Shaping a minibinder for an HPr phosphocarrier protein

The starting design is a 68-residue minibinder that rests an N-terminal loop and its first two helices against the target, an HPr family phosphocarrier protein from Ruminococcus sp. The effects described here come from structure prediction, as do the poses, and real binding may differ.

Target sequence: MVSKKVTLVNAQGFHMRPADDFVNAVKKFPCKVTMMHNGKSVNLMNKMFIIASAIKCGQEVEIICDGPEEEAALAELTGMIENGFGE

Starting binder sequence: QLPPFSDEDIEELLRDALKFIDDGAREDEDAELAIRFVRRLFREYVFSRRQARLFRRIIRKYRRARRR

Predicted complex (target, then binder):
């Protein structure tokens, strides 16, 4: 199990495109992925649940990966957030 | 507060939620999460006529599924 706390840097936060991209990236990995925001887990099944969490620029999330490819998953998923989803 | 959405974004979210309900979100918990989200959109944004029709359709389908 590996984890990292990262801060959103893109101006609109976890809006439509970032949420969709993130969910699709999670699906690529065989490990269990958990995202924590303000002490609560965020449902990663569909982008609407990430959007519902209203995670804004400057806010912190914790990404937790547990299982096969956990290190690759953590690197890619936190990298997406740290790069501001290319925005 | 939800992030800013265009009218096109709101319509996409409503169509995604409708599809989610139609595709048989059979677990009450998942369907409830989706319904809470669309109700939140309705509270926080002014819906166009099309968006209001989509919203009402989602609520009706959810209610029918619950009566089983």
């Amino acid at each position: 199990m590996v984890s990292k706390k990262v801060t959103l840097v893109n101006a609109q936060g976890f809006h439509m495109r970032p949420a969709d991209d993130f969910v699709n990236a999670v699906k690529k990995f065989p490990c269990k992925v958990t995202m924590m925001h303000n002490g609560k887990s965020v449902n990663l099944m569909n982008k609407m649940f990430i959007i519902a969490s209203a995670i804004k620029c400057g806010q912190e999330v914790e990404i937790i990966c547990d299982g096969p490819e956990e290190e690759a998953a953590l690197a890619e998923l936190t990298g997406m957030i740290e790069n501001g989803f290319g925005e | 507060q939800l992030p800013p959405f265009s009218d096109e974004d709101i319509e996409e979210l409503l169509r995604d939620a409708l599809k989610f309900i139609d595709d048989g979100a059979r677990e009450d918990e998942d369907a409830e999460l989706a319904i809470r989200f669309v109700r939140r959109l309705f509270r926080e944004y002014v819906f166009s006529r099309r968006q209001a029709r989509l919203f009402r359709r989602i609520i009706r389908k959810y209610r029918r599924a619950r009566r089983r």

The binder covers a largely nonpolar patch. Its loop residues L2 and F5 lie against target I51, while F5, D9, E12 and L13 gather around target M16. On helix 1, E12 and D16 form salt bridges with target K47, and F20 touches target M45, M48 and F49.

Along helix 2, binder D30 meets target M45, L33 meets F49, A34 meets M48, and F37 spans M48, I51 and A52. Binder R40 hydrogen-bonds to the backbone of target A52. Every substitution below is made in the binder, on the running best, which at first is the starting design.

Design 1. Problem: What happens with L13F and L33M together? Solution: The design ranks worse. The original leucines touch target M16 and F49, respectively, but the variant has no reliable pose in which to trace new contacts. A rigid aromatic ring might crowd the space near M16, although the methionine could equally be responsible.

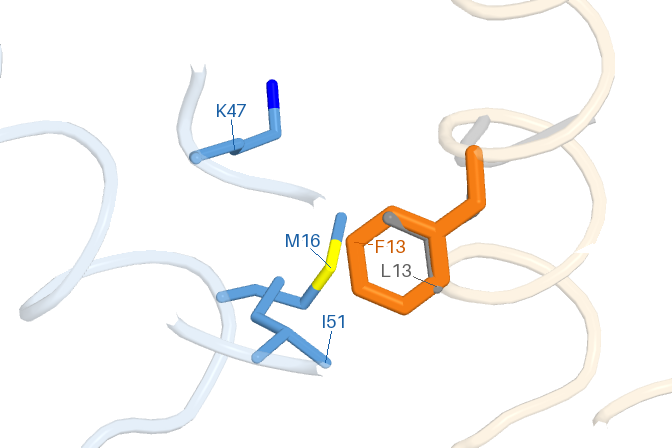
L13F, overlaid on the earlier design's pose near target M16, K47 and I51, with the old side chain gray, the new one orange and target residues blue. The close-ups each come from a single predicted structure, whose polar contacts are dashed; only those that persist from model to model count as bonds in the text.

Design 2. Problem: How does A17V, on helix 1, affect the fit? Solution: Computed binding goes down. Alanine grazes target M48, whereas valine grazes F49, and binder L2 loses its contact with target I51. The branched side chain may shift how the helix sits without adding useful packing.

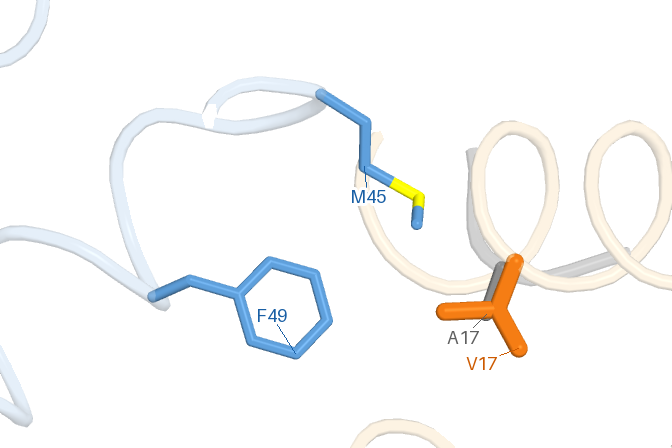
A17V near target M45 and F49, with the old binder overlaid on the new pose.

Design 3. Problem: What comes of replacing two aspartates through D9V and D16A? Solution: The pair is predicted to be deleterious. V9 still touches target M16, but A16 trades the salt bridge with target K47 for a backbone hydrogen bond to N46. Binder L13 gains target I51, while binder L2, F5 and F20 lose I51, M16 and M45, respectively. The missing charge pair is a plausible cause, though its effect is not isolated.

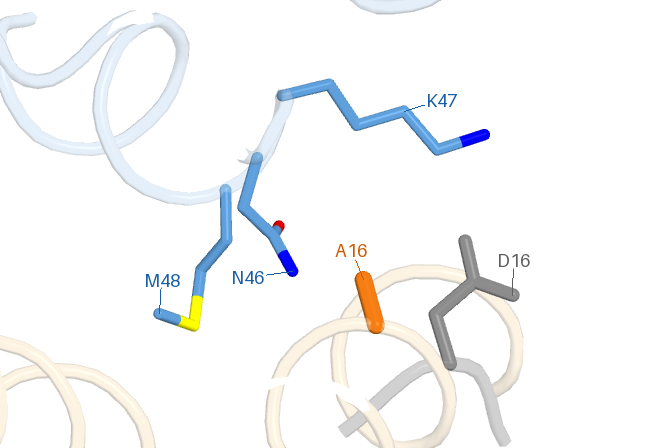
D16A beside target N46, K47 and M48.

Design 4. Problem: Where do D9E and V38A leave the design? Solution: It ranks about the same. The longer acid at position 9 keeps its contact with target M16, and position 38 on helix 2 has no lasting target contact either way. Binder D16 picks up target N46 while binder F5 loses M16, apparently an even exchange.

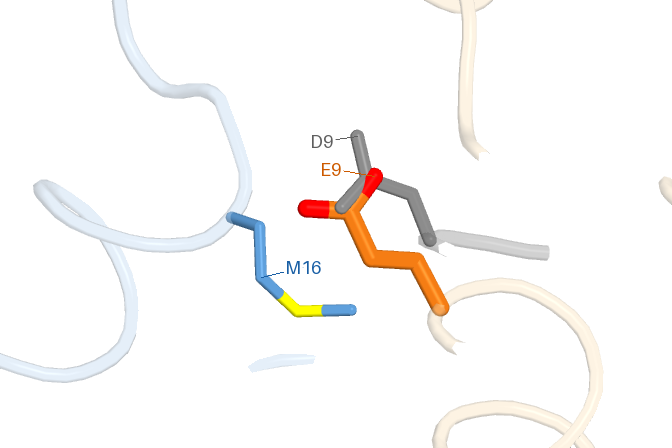
D9E next to target M16.

Design 5. Problem: What is the effect of Q1S with E12L? Solution: This design is inferior by the score. The first residue only brushes target A54 and K56, before and after. Leucine at 12 stays on target M16 but cannot form a salt bridge with K47, which may explain the decline. Binder D16 gains a hydrogen bond to target N46, and binder F5 loses M16.

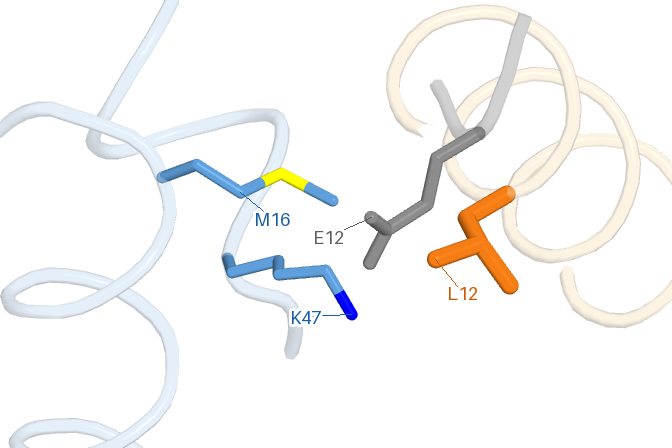
E12L with target M16 and K47.

Design 6. Problem: How does the binder respond to F5I and L13V? Solution: Computed binding drops sharply. F5 normally covers target M16 and I51, and L13 also leans on M16. Both replacements are smaller and branch close to the backbone, so they may leave this patch poorly filled. The variant's pose is too uncertain to check that idea or divide the blame.

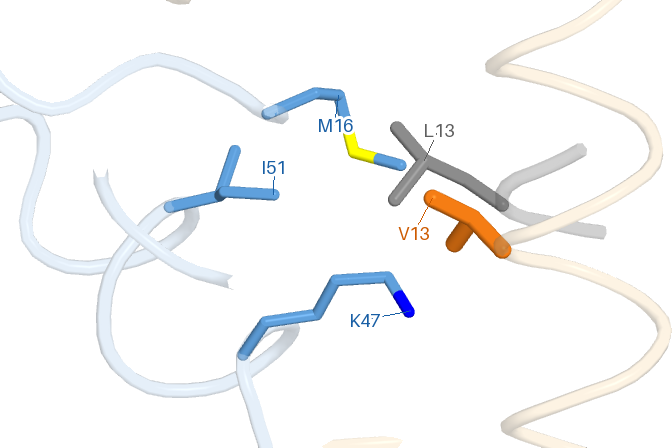
L13V near target M16, K47 and I51.

Design 7. Problem: What do P4G and A34K do in combination? Solution: The design ranks far worse. P4 makes no persistent target contact, while A34 sits directly against target M48. A long, charged lysine probably fits badly there, though glycine could also loosen the loop. No dependable pose emerges to distinguish these possibilities.

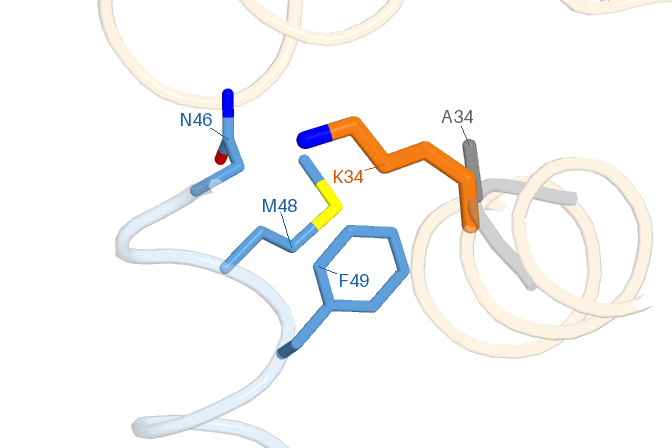
A34K among target N46, M48 and F49.

Design 8. Problem: What does D30Y change on helix 2? Solution: It is predicted to be neutral. Aspartate touches target M45, and tyrosine keeps that contact while also reaching N43. The position seems to have room for a ring, but the extra contact earns no advantage and the substitution is not kept.

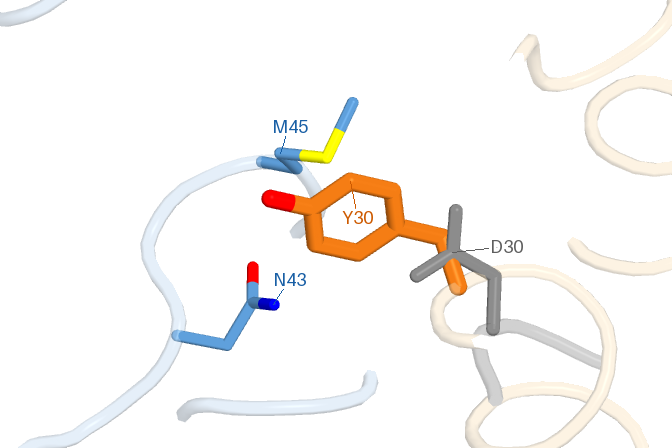
D30Y alongside target N43 and M45.

Design 9. Problem: How does P3L play out in the loop? Solution: Computed binding is essentially unchanged. Leucine settles against target H15, which proline only skims, but neighboring binder L2 lets go of target I51. One nonpolar contact may simply offset the other, and the starting design remains the running best.

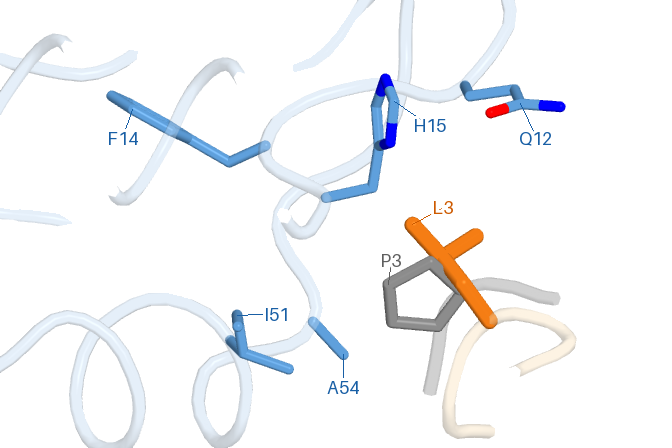
P3L near target Q12, F14, H15, I51 and A54.

Design 10. Problem: What follows from L33E on helix 2? Solution: Computed binding goes up by a large margin. Leucine touches target F49; glutamate preserves that contact and also lies against target N43, forming a hydrogen bond with it. Binder F20 gains target N46 as well. Glutamate likely suits this boundary between nonpolar and polar surface because its carbon stem can rest on the ring while its carboxylate accepts a hydrogen bond. This design becomes the running best.

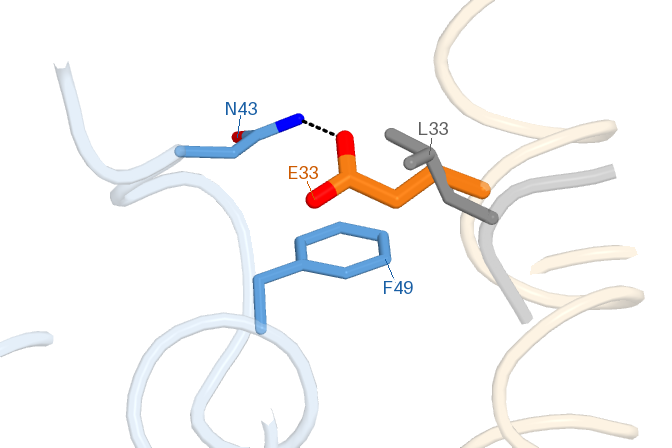
L33E with target N43 and F49.

Design 11. Problem: What difference do P4A and A52H make? Solution: The design ranks level with the running best. Binder position 4 is in the loop and binder position 52 is on helix 3, and neither holds a target contact before or after. That probably explains the indifference, and neither substitution is carried forward.

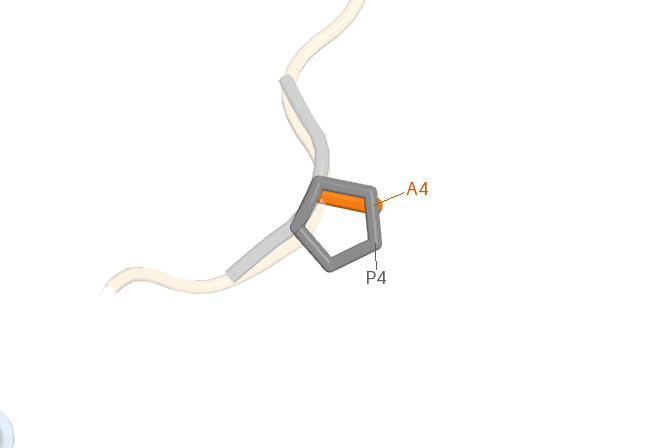
P4A, with no target residue close enough to be drawn.

Design 12. Problem: How do the larger rings of A17Y and F37W fare? Solution: The pair is predicted to be strongly deleterious. In the running best, A17 rests on target M48, and F37 covers M48, I51 and A52. Adding bulk on both helices may overcrowd the space around M48. With no trustworthy pose for the variant, this remains an inference about the pair.

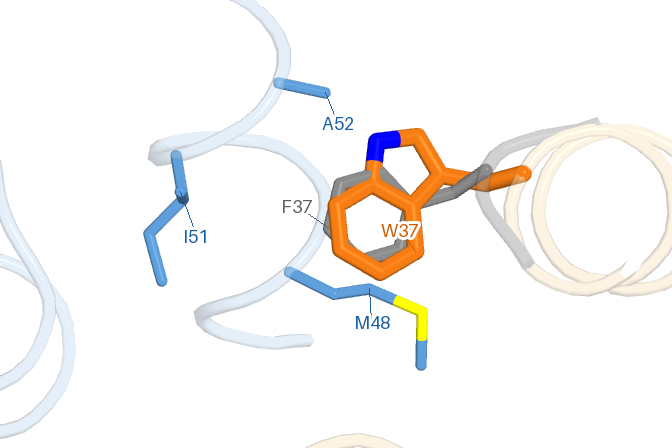
F37W beside target M48, I51 and A52.

Design 13. Problem: What results from E12D combined with F37L? Solution: The design is far inferior by the score. D12 retains target M16 and the salt bridge with K47, but no longer packs against that lysine. L37 holds M48 while losing target I51 and A52. Binder F20 also loses target N46, and E33 packs less against N43. Either smaller side chain could contribute to the thinner interface.

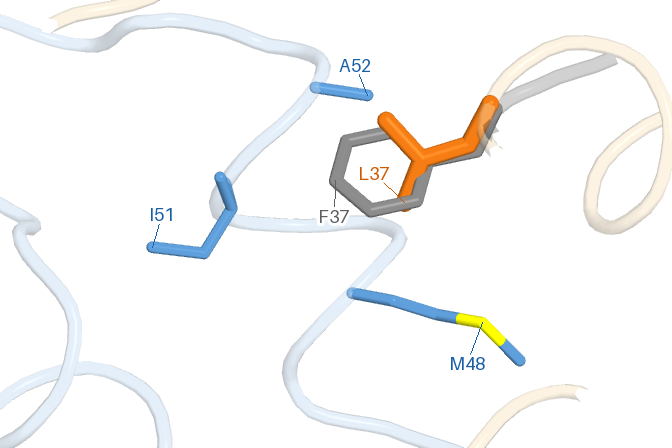
F37L near target M48, I51 and A52.

Design 14. Problem: What happens when D16L and E33Q each remove a negative charge? Solution: Computed binding falls steeply. L16 touches target K47 without a salt bridge, and Q33 keeps F49 but loses both packing and hydrogen bonding with N43. Binder A17 and F20 lose target M48, and F20 loses N46, while binder P3 gains H15 and D30 gains F49. Both acids may help position the helices, but their effects cannot be separated here.

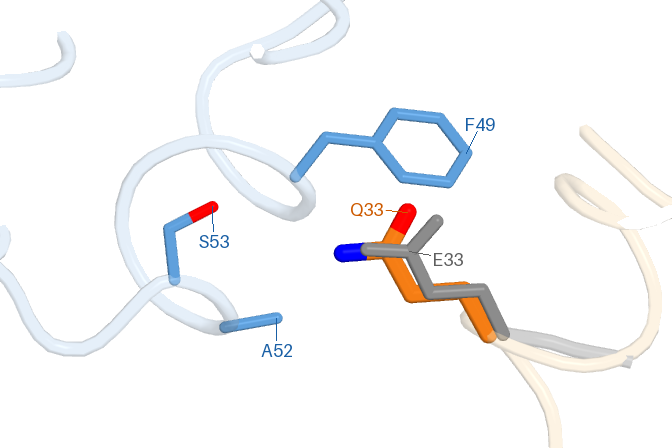
E33Q near target F49, A52 and S53, with the old binder overlaid on the new pose.

Design 15. Problem: What does F37L do on its own? Solution: It ranks far worse. Leucine reaches target M48 and A52 but not I51, and binder F20 again loses target N46. This substitution alone is enough for a large predicted loss, suggesting that the site needs the breadth of the phenylalanine ring as well as its nonpolar character.

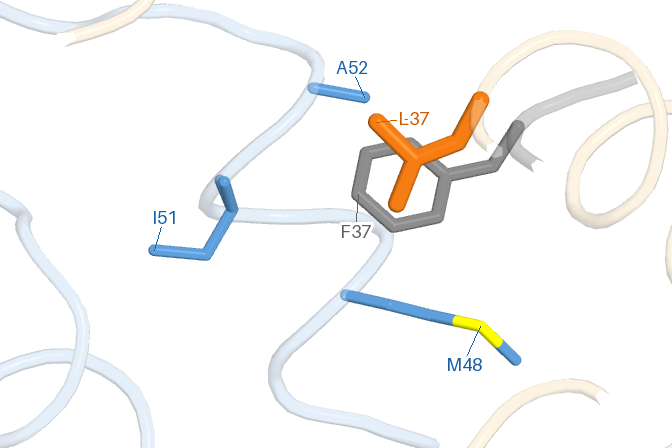
F37L with target M48, I51 and A52.

Design 16. Problem: How do F5L and D30N work together? Solution: This design is superior by the score and becomes the running best. L5 keeps target M16 but gives up I51. N30 drops target M45 while preserving the hydrogen bond to N43 that D30 makes in the preceding running best. In the loop, binder Q1 gains a backbone hydrogen bond to target K56, L2 gains A52, and P3 gains H15. A smaller residue at 5 may let the loop settle closer, although neither substitution can be credited alone.

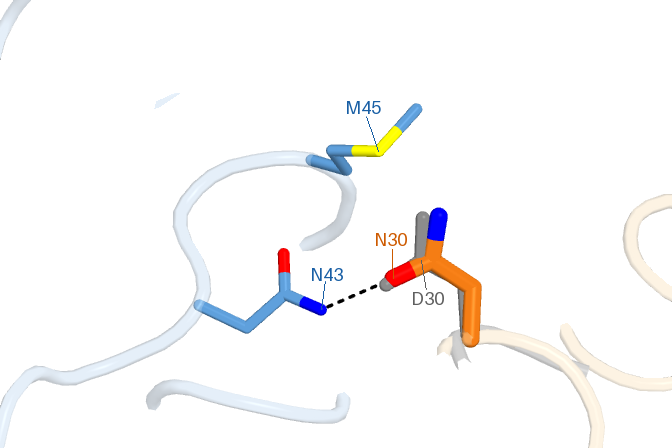
D30N beside target N43 and M45.

Design 17. Problem: In this background, what is the result of D9E with F37L? Solution: Computed binding goes down substantially. D9 lies on target M16 and F37 on M48, I51 and A52, but the variant cannot be placed with confidence. F37L is the likelier cause, since it does poorly alone and D9E appears in an earlier neutral pair.

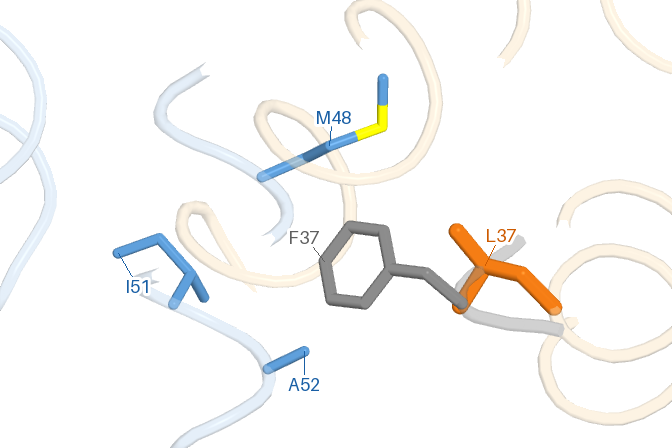
F37L, overlaid on the earlier design's pose near target M48, I51 and A52.

Design 18. Problem: What do P3F and I35M bring? Solution: They are predicted to be neutral and are not kept. Proline touches target H15 and I51; phenylalanine retains H15 and exchanges I51 for F14, A54 and K56. Position 35 on helix 2 has no regular target contact with either side chain. The contacts do not explain why the ring's wider reach brings no gain.

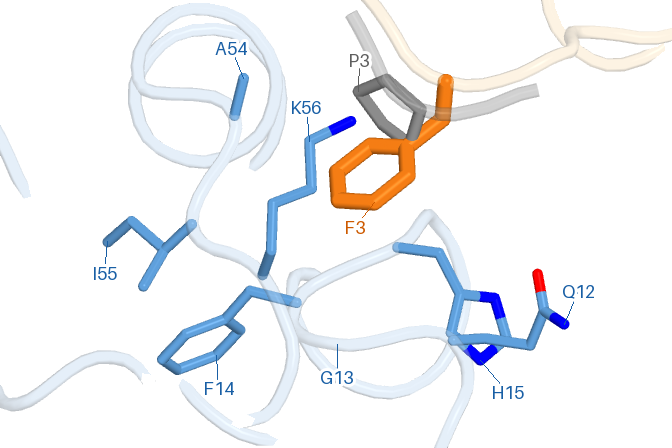
P3F near target F14, H15, A54 and K56.

The overall best is design 16, which carries F5L, D30N and L33E. It ranks far better than the start, and its interface is predicted with confidence.

Final binder sequence: QLPPLSDEDIEELLRDALKFIDDGAREDENAEEAIRFVRRLFREYVFSRRQARLFRRIIRKYRRARRR

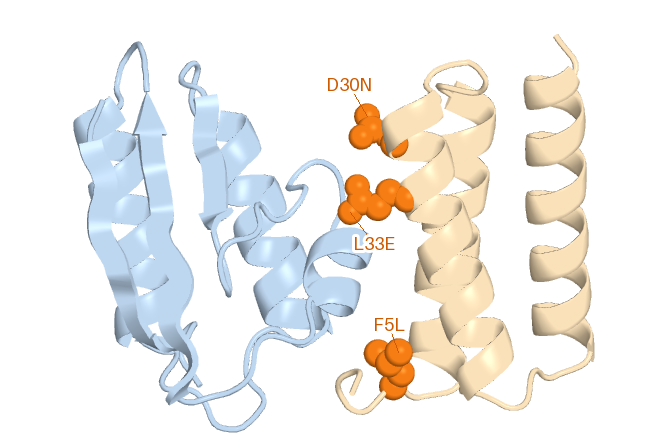
The final complex, with the target pale blue, the binder pale orange and the side chains that differ from the start shown as orange spheres.

For this target, the predictions favor a closely fitted nonpolar core with polar partners around it. Binder F37 should stay phenylalanine to span target M48, I51 and A52. F20 covers target M45, M48 and F49, and L13 lies among M16, K47, M48 and I51. Small residues appear to suit binder positions 17 and 34, against M48, though only A17 is changed in isolation.

Around that core, the clearest preference is for glutamate at binder position 33, touching target F49 and hydrogen-bonding to N43. The favored design also pairs binder N30 with N43, E12 and D16 with target K47, and R40 with the backbone of target A52. Its loop places L2, P3 and L5 along target I51, H15 and M16.

The predictions argue against shrinking F37 or putting valine at 17. More tentatively, because the evidence comes from paired substitutions, they discourage resizing L13, adding bulk at 34 or 37, and removing the acids at 12, 16 and 33. Larger side chains at binder positions 3 and 30 are tolerated, but their extra reach brings no computed benefit.